The starting design was a 66-residue helical minibinder, modelled with its second and third helices lying against a helix and nearby loops of an antibiotic biosynthesis monooxygenase from Actinomycetes. Every effect described here was computed from a predicted structure, and nothing was measured.

Target sequence: MSTIELNGTLICKDVSDVSSVERFLPKHVELSRDEPGCLRFEVTQSDDPLVWNVSEQSTDQASFDSHQARVKASEWGHATSHIPCDYTIARPEEAEMVDYHRQSPSGSPGRDSDGGIH

Starting binder sequence: SEFERAKAQLRALFEELVRKTGSGKVRRFMERTARFFDEQPPTAMFLRIARRWVPWIRRQVRKLDQ

Predicted complex (target, then binder):
Amino acid sequence: MSTIELNGTLICKDVSDVSSVERFLPKHVELSRDEPGCLRFEVTQSDDPLVWNVSEQSTDQASFDSHQARVKASEWGHATSHIPCDYTIARPEEAEMVDYHRQSPSGSPGRDSDGGIH
Amino acid sequence: SEFERAKAQLRALFEELVRKTGSGKVRRFMERTARFFDEQPPTAMFLRIARRWVPWIRRQVRKLDQ
Repeated sequence: MSTIELNGTLICKDVSDVSSVERFLPKHVELSRDEPGCLRFEVTQSDDPLVWNVSEQSTDQASFDSHQARVKASEWGHATSHIPCDYTIARPEEAEMVDYHRQSPSGSPGRDSDGGIH
Repeated sequence: SEFERAKAQLRALFEELVRKTGSGKVRRFMERTARFFDEQPPTAMFLRIARRWVPWIRRQVRKLDQ
């Protein structure tokens, strides 16, 4: 089994989105880092206050999938699901890479079950 | 208070940015942002959020002076 890495950005539309991120981020980080398969979990605001950098590493695919499921059902997941993201999911030990993008829900919202929700 | 001072500083920078760009879209964005902060309690979280916007807006204003 190889590790799974997720890296990318969460792209807030306005200060209201930023407020939602700030409100729910501390618990989201705590719960994510408490997961047995979590090797790294970082969410940091960039120089642009609307843009957040996300960096994650999981021990294996099962741990990654478990994290995704928990996040989808969490307060964080519900509060931030409308915020666009742009992630790359990679298995560095196997030289595999997949992109994941989520747009605002004004378009076709039902197509984001693959890849990361963070 | 520190929160009121941060909001005042941010408001001043917003008005300078609006004046220099002449943009209705920039004005509406800045007004929504300022209104958001006026509706919030003076918690450590909202103080931190407001303070993060100050240097970013200041940089945008300075870019227009080039």

From the binder's second helix, Thr33, Phe36 and Phe37 gathered around target Val15. On its third helix, Met45, Arg48 and Ile49 met target Glu22, Arg52 reached target Gln45, and Trp53 and Trp56 lay against the target loop around Pro49. Each variant was made from the incumbent, the best design so far, and compared with it.

The first variant had aspartate in place of Phe36, which touched target Val15, Ser16 and Ser19, and isoleucine in place of Trp53, which touched target Val15, Pro49 and Leu50. It was a far poorer predicted binder and could not be placed reliably on the target. Losing both rings around target Val15 probably removed much of the hydrophobic contact.

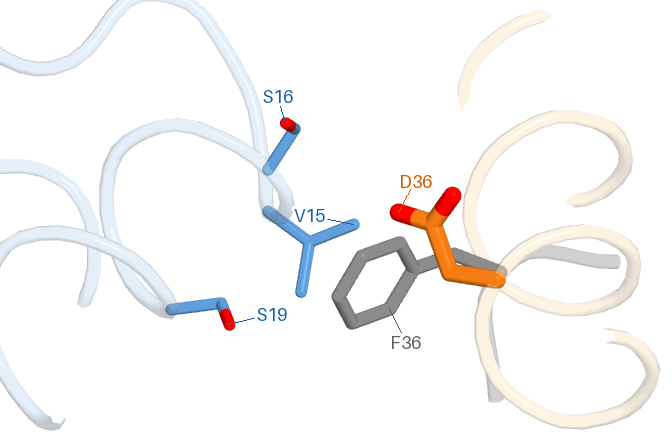
Aspartate in place of Phe36, overlaid on the incumbent's pose, with the old side chain gray, the new one orange, and target Val15, Ser16 and Ser19 blue. Throughout, dashed lines are the polar contacts of just the one model drawn; the text counts only contacts that most of the models share.

Next came leucine in place of Trp53 and aspartate in place of Trp56, whose rings together covered target Val15 and the loop from Asp48 to Leu50. The modelled interface deteriorated sharply, leaving no dependable binding arrangement. Smaller side chains and an acid near target Asp48 could both have contributed.

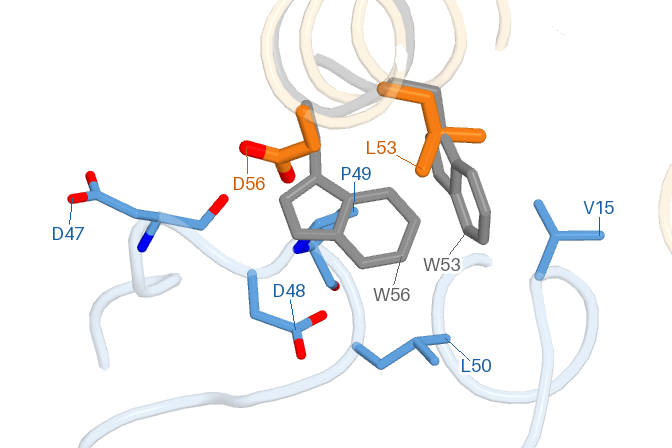
Leucine and aspartate in place of Trp53 and Trp56, overlaid on the incumbent's pose by target Val15, Asp48 and Pro49.

Isoleucine in place of Arg52, which hydrogen-bonded to target Gln45, was paired with arginine in place of Trp56, which rested on target Asp48 and Pro49. The pair was predicted to impair binding severely, and the binder's position became uncertain. Isoleucine has no side-chain donor for that bond, and arginine may cover a proline less well than a ring does.

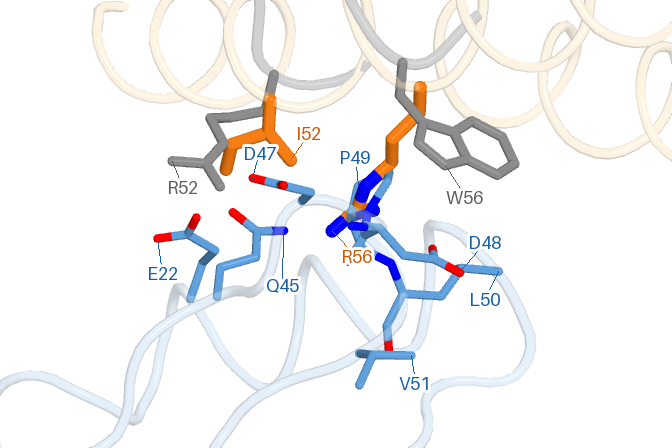
Isoleucine and arginine in place of Arg52 and Trp56, overlaid on the incumbent's pose by target Gln45, Asp48 and Pro49.

Another variant put tyrosine in place of Phe36, over target Val15, Ser16 and Ser19, and alanine in place of Arg59, which grazed target Asp47. It was a poorer predicted binder. Tyrosine kept the old contacts and added a hydrogen bond to target Ser19. Stripping water from its hydroxyl may have cost more than the bond returned, or the arginine's charge may have mattered beside the acidic loop.

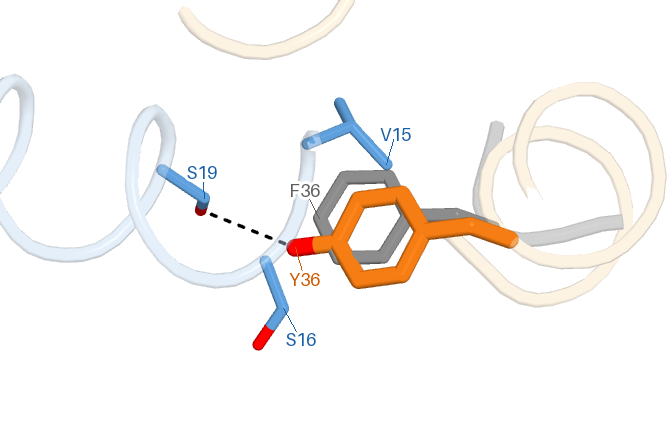
Tyrosine in place of Phe36, with target Val15, Ser16 and Ser19.

Isoleucine in place of Phe36 changed only the residue covering that same patch. The modelled interface deteriorated greatly, with no trustworthy placement. Hydrophobicity alone seemed insufficient: a short, branched side chain probably could not span the target helix as a flat ring did.

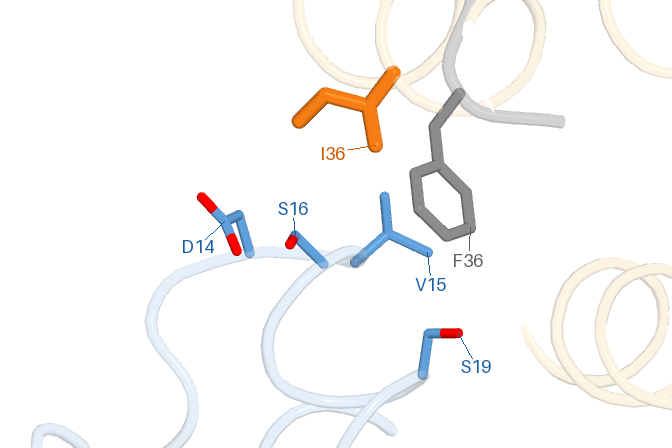
Isoleucine in place of Phe36, with target Val15, Ser16 and Ser19.

Tyrosine in place of Trp56 altered the ring lying on target Asp48 and Pro49. Predicted binding was essentially unchanged, and the incumbent stayed. Tyrosine touched both residues too, suggesting that either aromatic face could cover the proline.

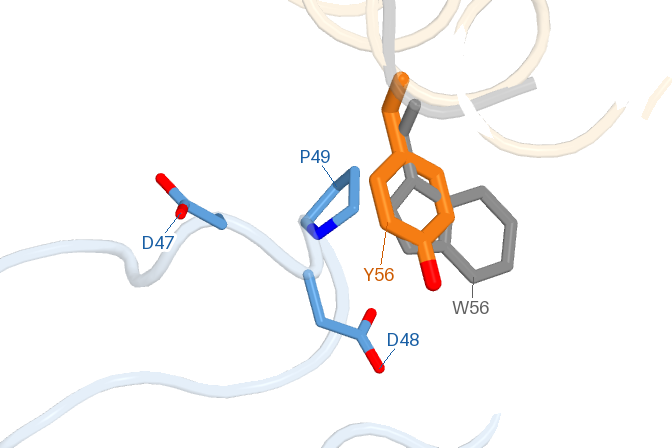
Tyrosine in place of Trp56, with target Asp47, Asp48 and Pro49.

Valine was then tried in place of Arg48, the salt-bridge partner of target Glu22. This swap was predicted to impair binding heavily, and no reliable pose emerged. The lost charge pair was a likely cause, although valine also favors helices less than arginine does.

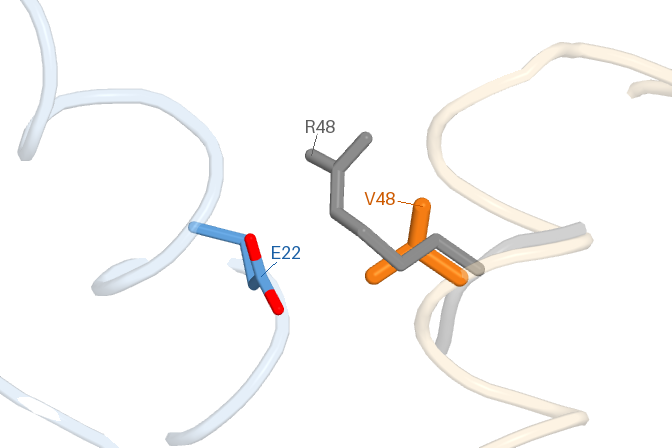
Valine in place of Arg48, overlaid on the incumbent's pose by target Glu22.

Histidine in place of Arg32 and alanine in place of Leu64 changed two residues that lacked consistent target contacts. The modelled interface improved, and this variant became the incumbent, carrying both swaps forward. His32 lay against target Asp14 and hydrogen-bonded to it, while Ala64 still made no lasting contact. That suggested histidine as the cause, but neither swap was tested alone.

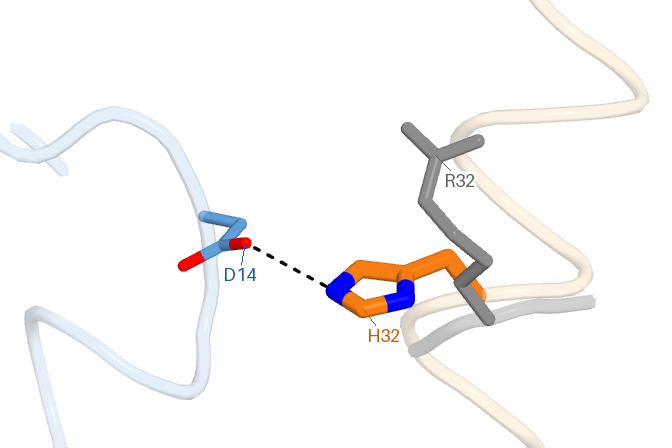
Histidine in place of Arg32, with target Asp14.

Phenylalanine in place of Trp53 changed the ring set among target Val15, Pro49 and Leu50. The result was a better predicted binder and the new incumbent. Phe53 kept those contacts and reached target Val18, while binder Trp56 gained contact with target Leu50. The smaller, wholly nonpolar ring probably settled more snugly between helix and loop.

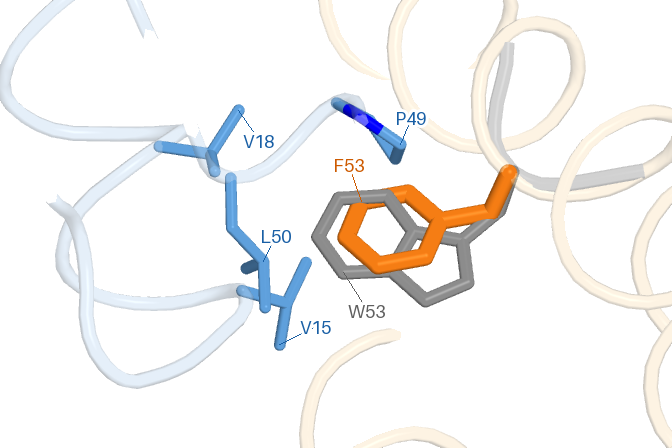
Phenylalanine in place of Trp53, with the earlier binder overlaid on the new pose by target Val15, Val18, Pro49 and Leu50.

Lysine followed in place of His32, the hydrogen-bond partner of target Asp14. The modelled interface held about level, so histidine was retained. Lysine lay against the same aspartate and formed a salt bridge, apparently a comparable way to engage it. Charge alone seemed not to ensure contact, since the original arginine had made none consistently.

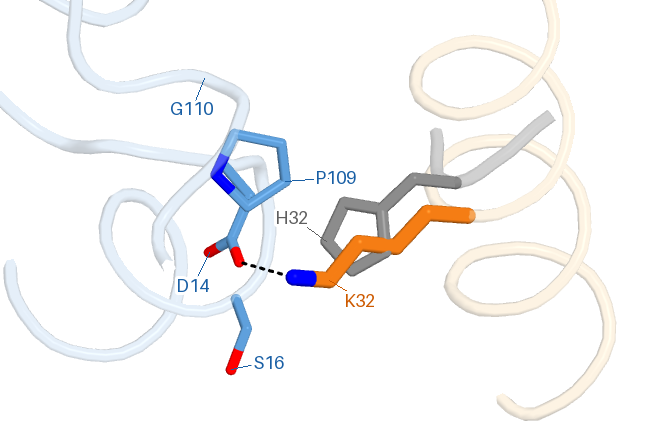
Lysine in place of His32, with target Asp14 and Ser16.

Isoleucine went in place of Phe29, which in the incumbent touched target Leu50 and Ile117. This was a much poorer predicted binder. Ile29 had no persistent target contact; binder Phe53 also lost target Val18, and binder Trp56 lost target Leu50. The ring at position 29 may therefore have helped seat its aromatic neighbors.

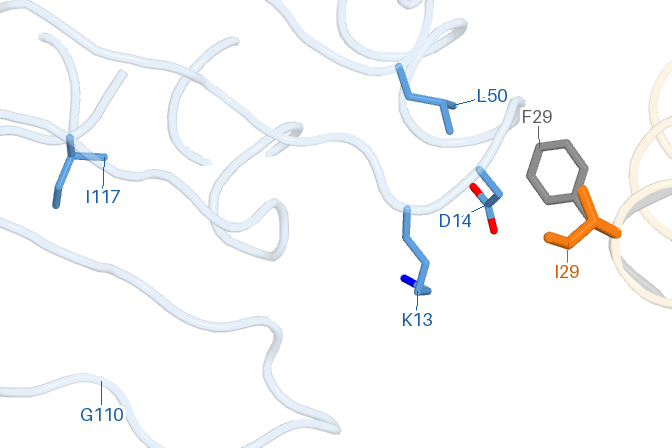
Isoleucine in place of Phe29, with target Asp14, Leu50 and Ile117.

Leucine in place of Phe29 exchanged the same ring beside target Leu50 and Ile117. It was predicted to impair binding, though less than isoleucine. Leu29 touched target Asp14 instead, binder His32 gained a hydrogen bond to target Ser16, and binder Trp56 again lost target Leu50. The new contacts apparently did not repay the lost hydrophobic packing.

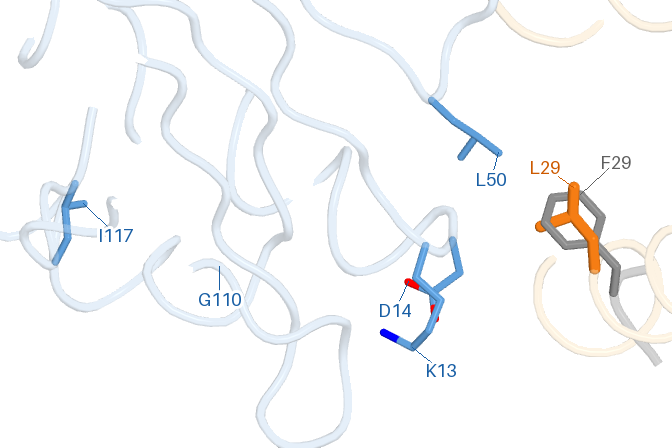
Leucine in place of Phe29, with target Asp14, Leu50 and Ile117.

Aspartate in place of Phe36 and methionine in place of Phe37 changed two rings bordering target Val15. The modelled interface deteriorated markedly, and the binder shifted. Asp36 sat near target Asp14, where like charges probably repelled, and Met37 made no stable contact. Binder Lys25 gained a salt bridge to target Asp48, and binder Phe29 reached target Asp14 and Val15. However, binder Arg48, Phe53 and Trp56 parted from target Glu22, Val15 and Leu50, respectively.

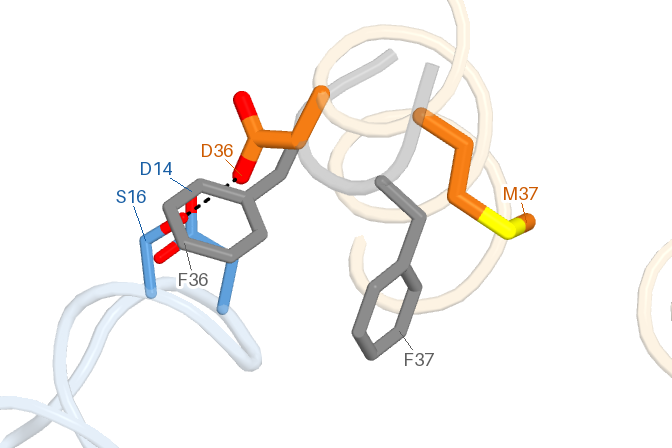
Aspartate and methionine in place of Phe36 and Phe37, with the earlier binder overlaid on the new pose by target Asp14 and Ser16.

Valine was put in place of Phe53, which contacted target Val15, Val18, Pro49 and Leu50. A far poorer predicted binder resulted, with no credible docking. Although a ring smaller than tryptophan had helped here, valine was probably too short to bridge helix and loop.

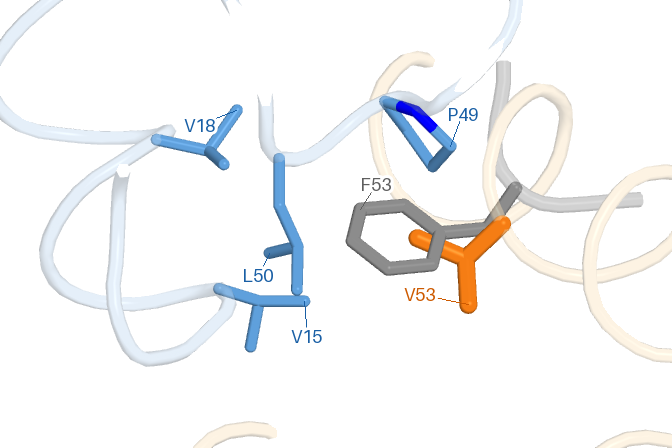
Valine in place of Phe53, with target Val15, Val18, Pro49 and Leu50.

Lysine in place of Arg52, the hydrogen-bond partner of target Gln45, accompanied tyrosine in place of Phe53, on that same nonpolar patch. Together they were predicted to impair binding greatly. Lys52 touched target Gln45 and Pro49 without the hydrogen bond, and Tyr53 kept target Val15 and Pro49 but lost Val18 and Leu50. The missing bond, a hydroxyl among nonpolar groups, or both could have been responsible.

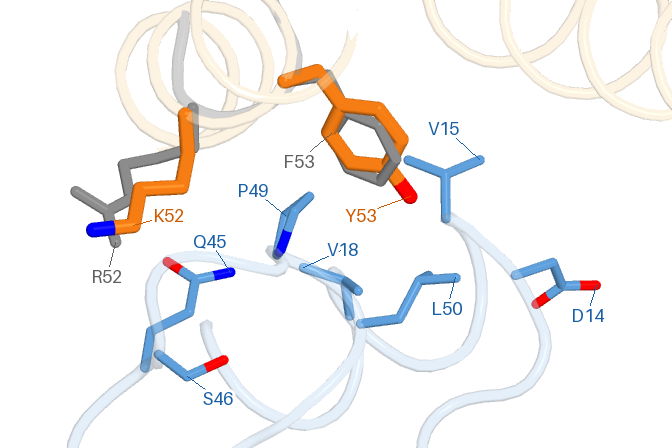
Lysine and tyrosine in place of Arg52 and Phe53, with target Val15, Val18, Gln45, Pro49 and Leu50.

Tyrosine in place of Phe53, between the target's helix and loop, was also combined with lysine in place of Ile57, which only brushed target Ile117. The modelled interface deteriorated severely, and the pose was left in doubt. Both swaps brought polar groups toward hydrophobic surface, a plausible cost that could not be divided between them.

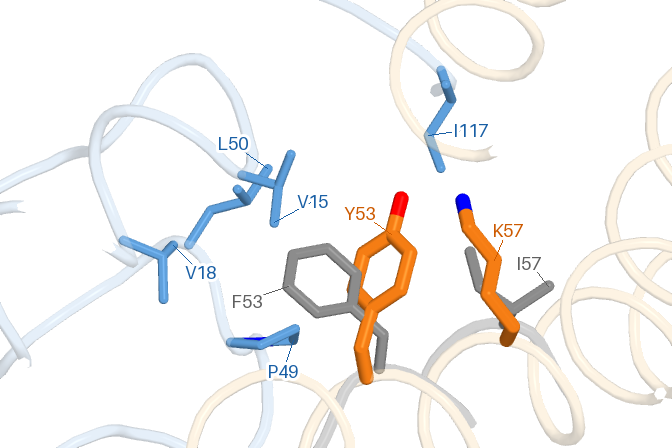
Tyrosine and lysine in place of Phe53 and Ile57, overlaid on the incumbent's pose by target Val15, Val18, Leu50 and Ile117.

Leucine in place of Phe36, on target Val15, Ser16 and Ser19, came with tyrosine in place of Phe37, also on target Val15. This variant was a much poorer predicted binder, without a convincing placement. Losing the ring at position 36 would fit the earlier isoleucine result, though the added hydroxyl may also have mattered.

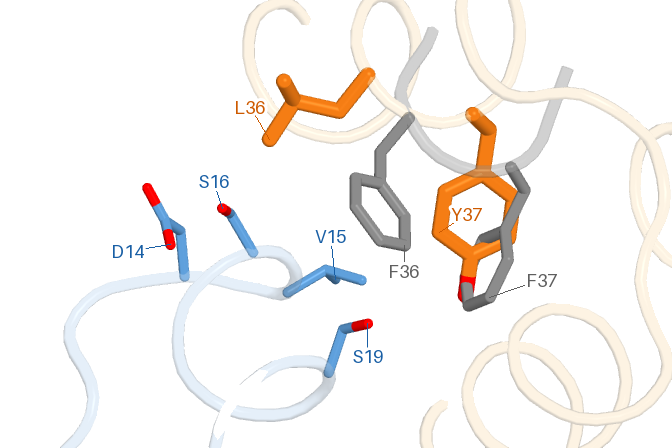
Leucine and tyrosine in place of Phe36 and Phe37, with target Val15, Ser16 and Ser19.

The best design overall carried histidine in place of Arg32, phenylalanine in place of Trp53 and alanine in place of Leu64. It was a far better predicted binder than the start, with a confidently modelled interface.

Final binder sequence: SEFERAKAQLRALFEELVRKTGSGKVRRFMEHTARFFDEQPPTAMFLRIARRFVPWIRRQVRKADQ

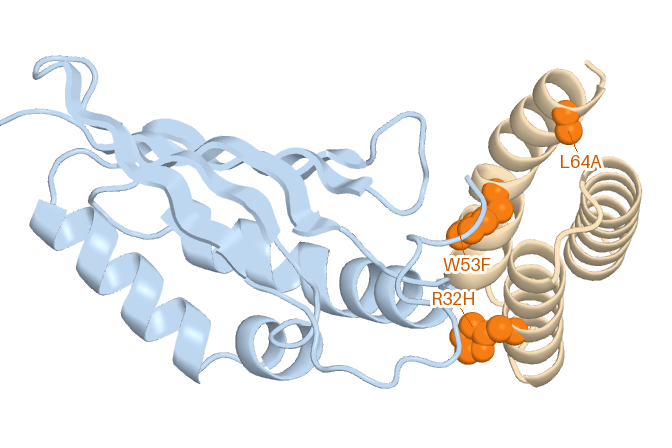
The final complex, with the target pale blue, the binder pale orange and the side chains that differ from the start as orange spheres.

For this target, the predictions favored an aromatic core of binder phenylalanines: position 36 across target Val15, Ser16 and Ser19, position 53 among target Val15, Val18, Pro49 and Leu50, and position 29 against target Leu50 and Ile117. Binder Phe37 also bordered target Val15 but was never varied alone. At position 56, tryptophan and tyrosine served about equally over target Pro49.

Around that core, the predictions favored matched polar partners: binder Arg48 for target Glu22, histidine or lysine at position 32 for target Asp14 and, on the evidence of paired swaps only, binder Arg52 for target Gln45. They disfavored aliphatic side chains at positions 29, 36 and 53 and, less certainly, acids near the target's aspartates or hydroxyls on the core phenylalanines.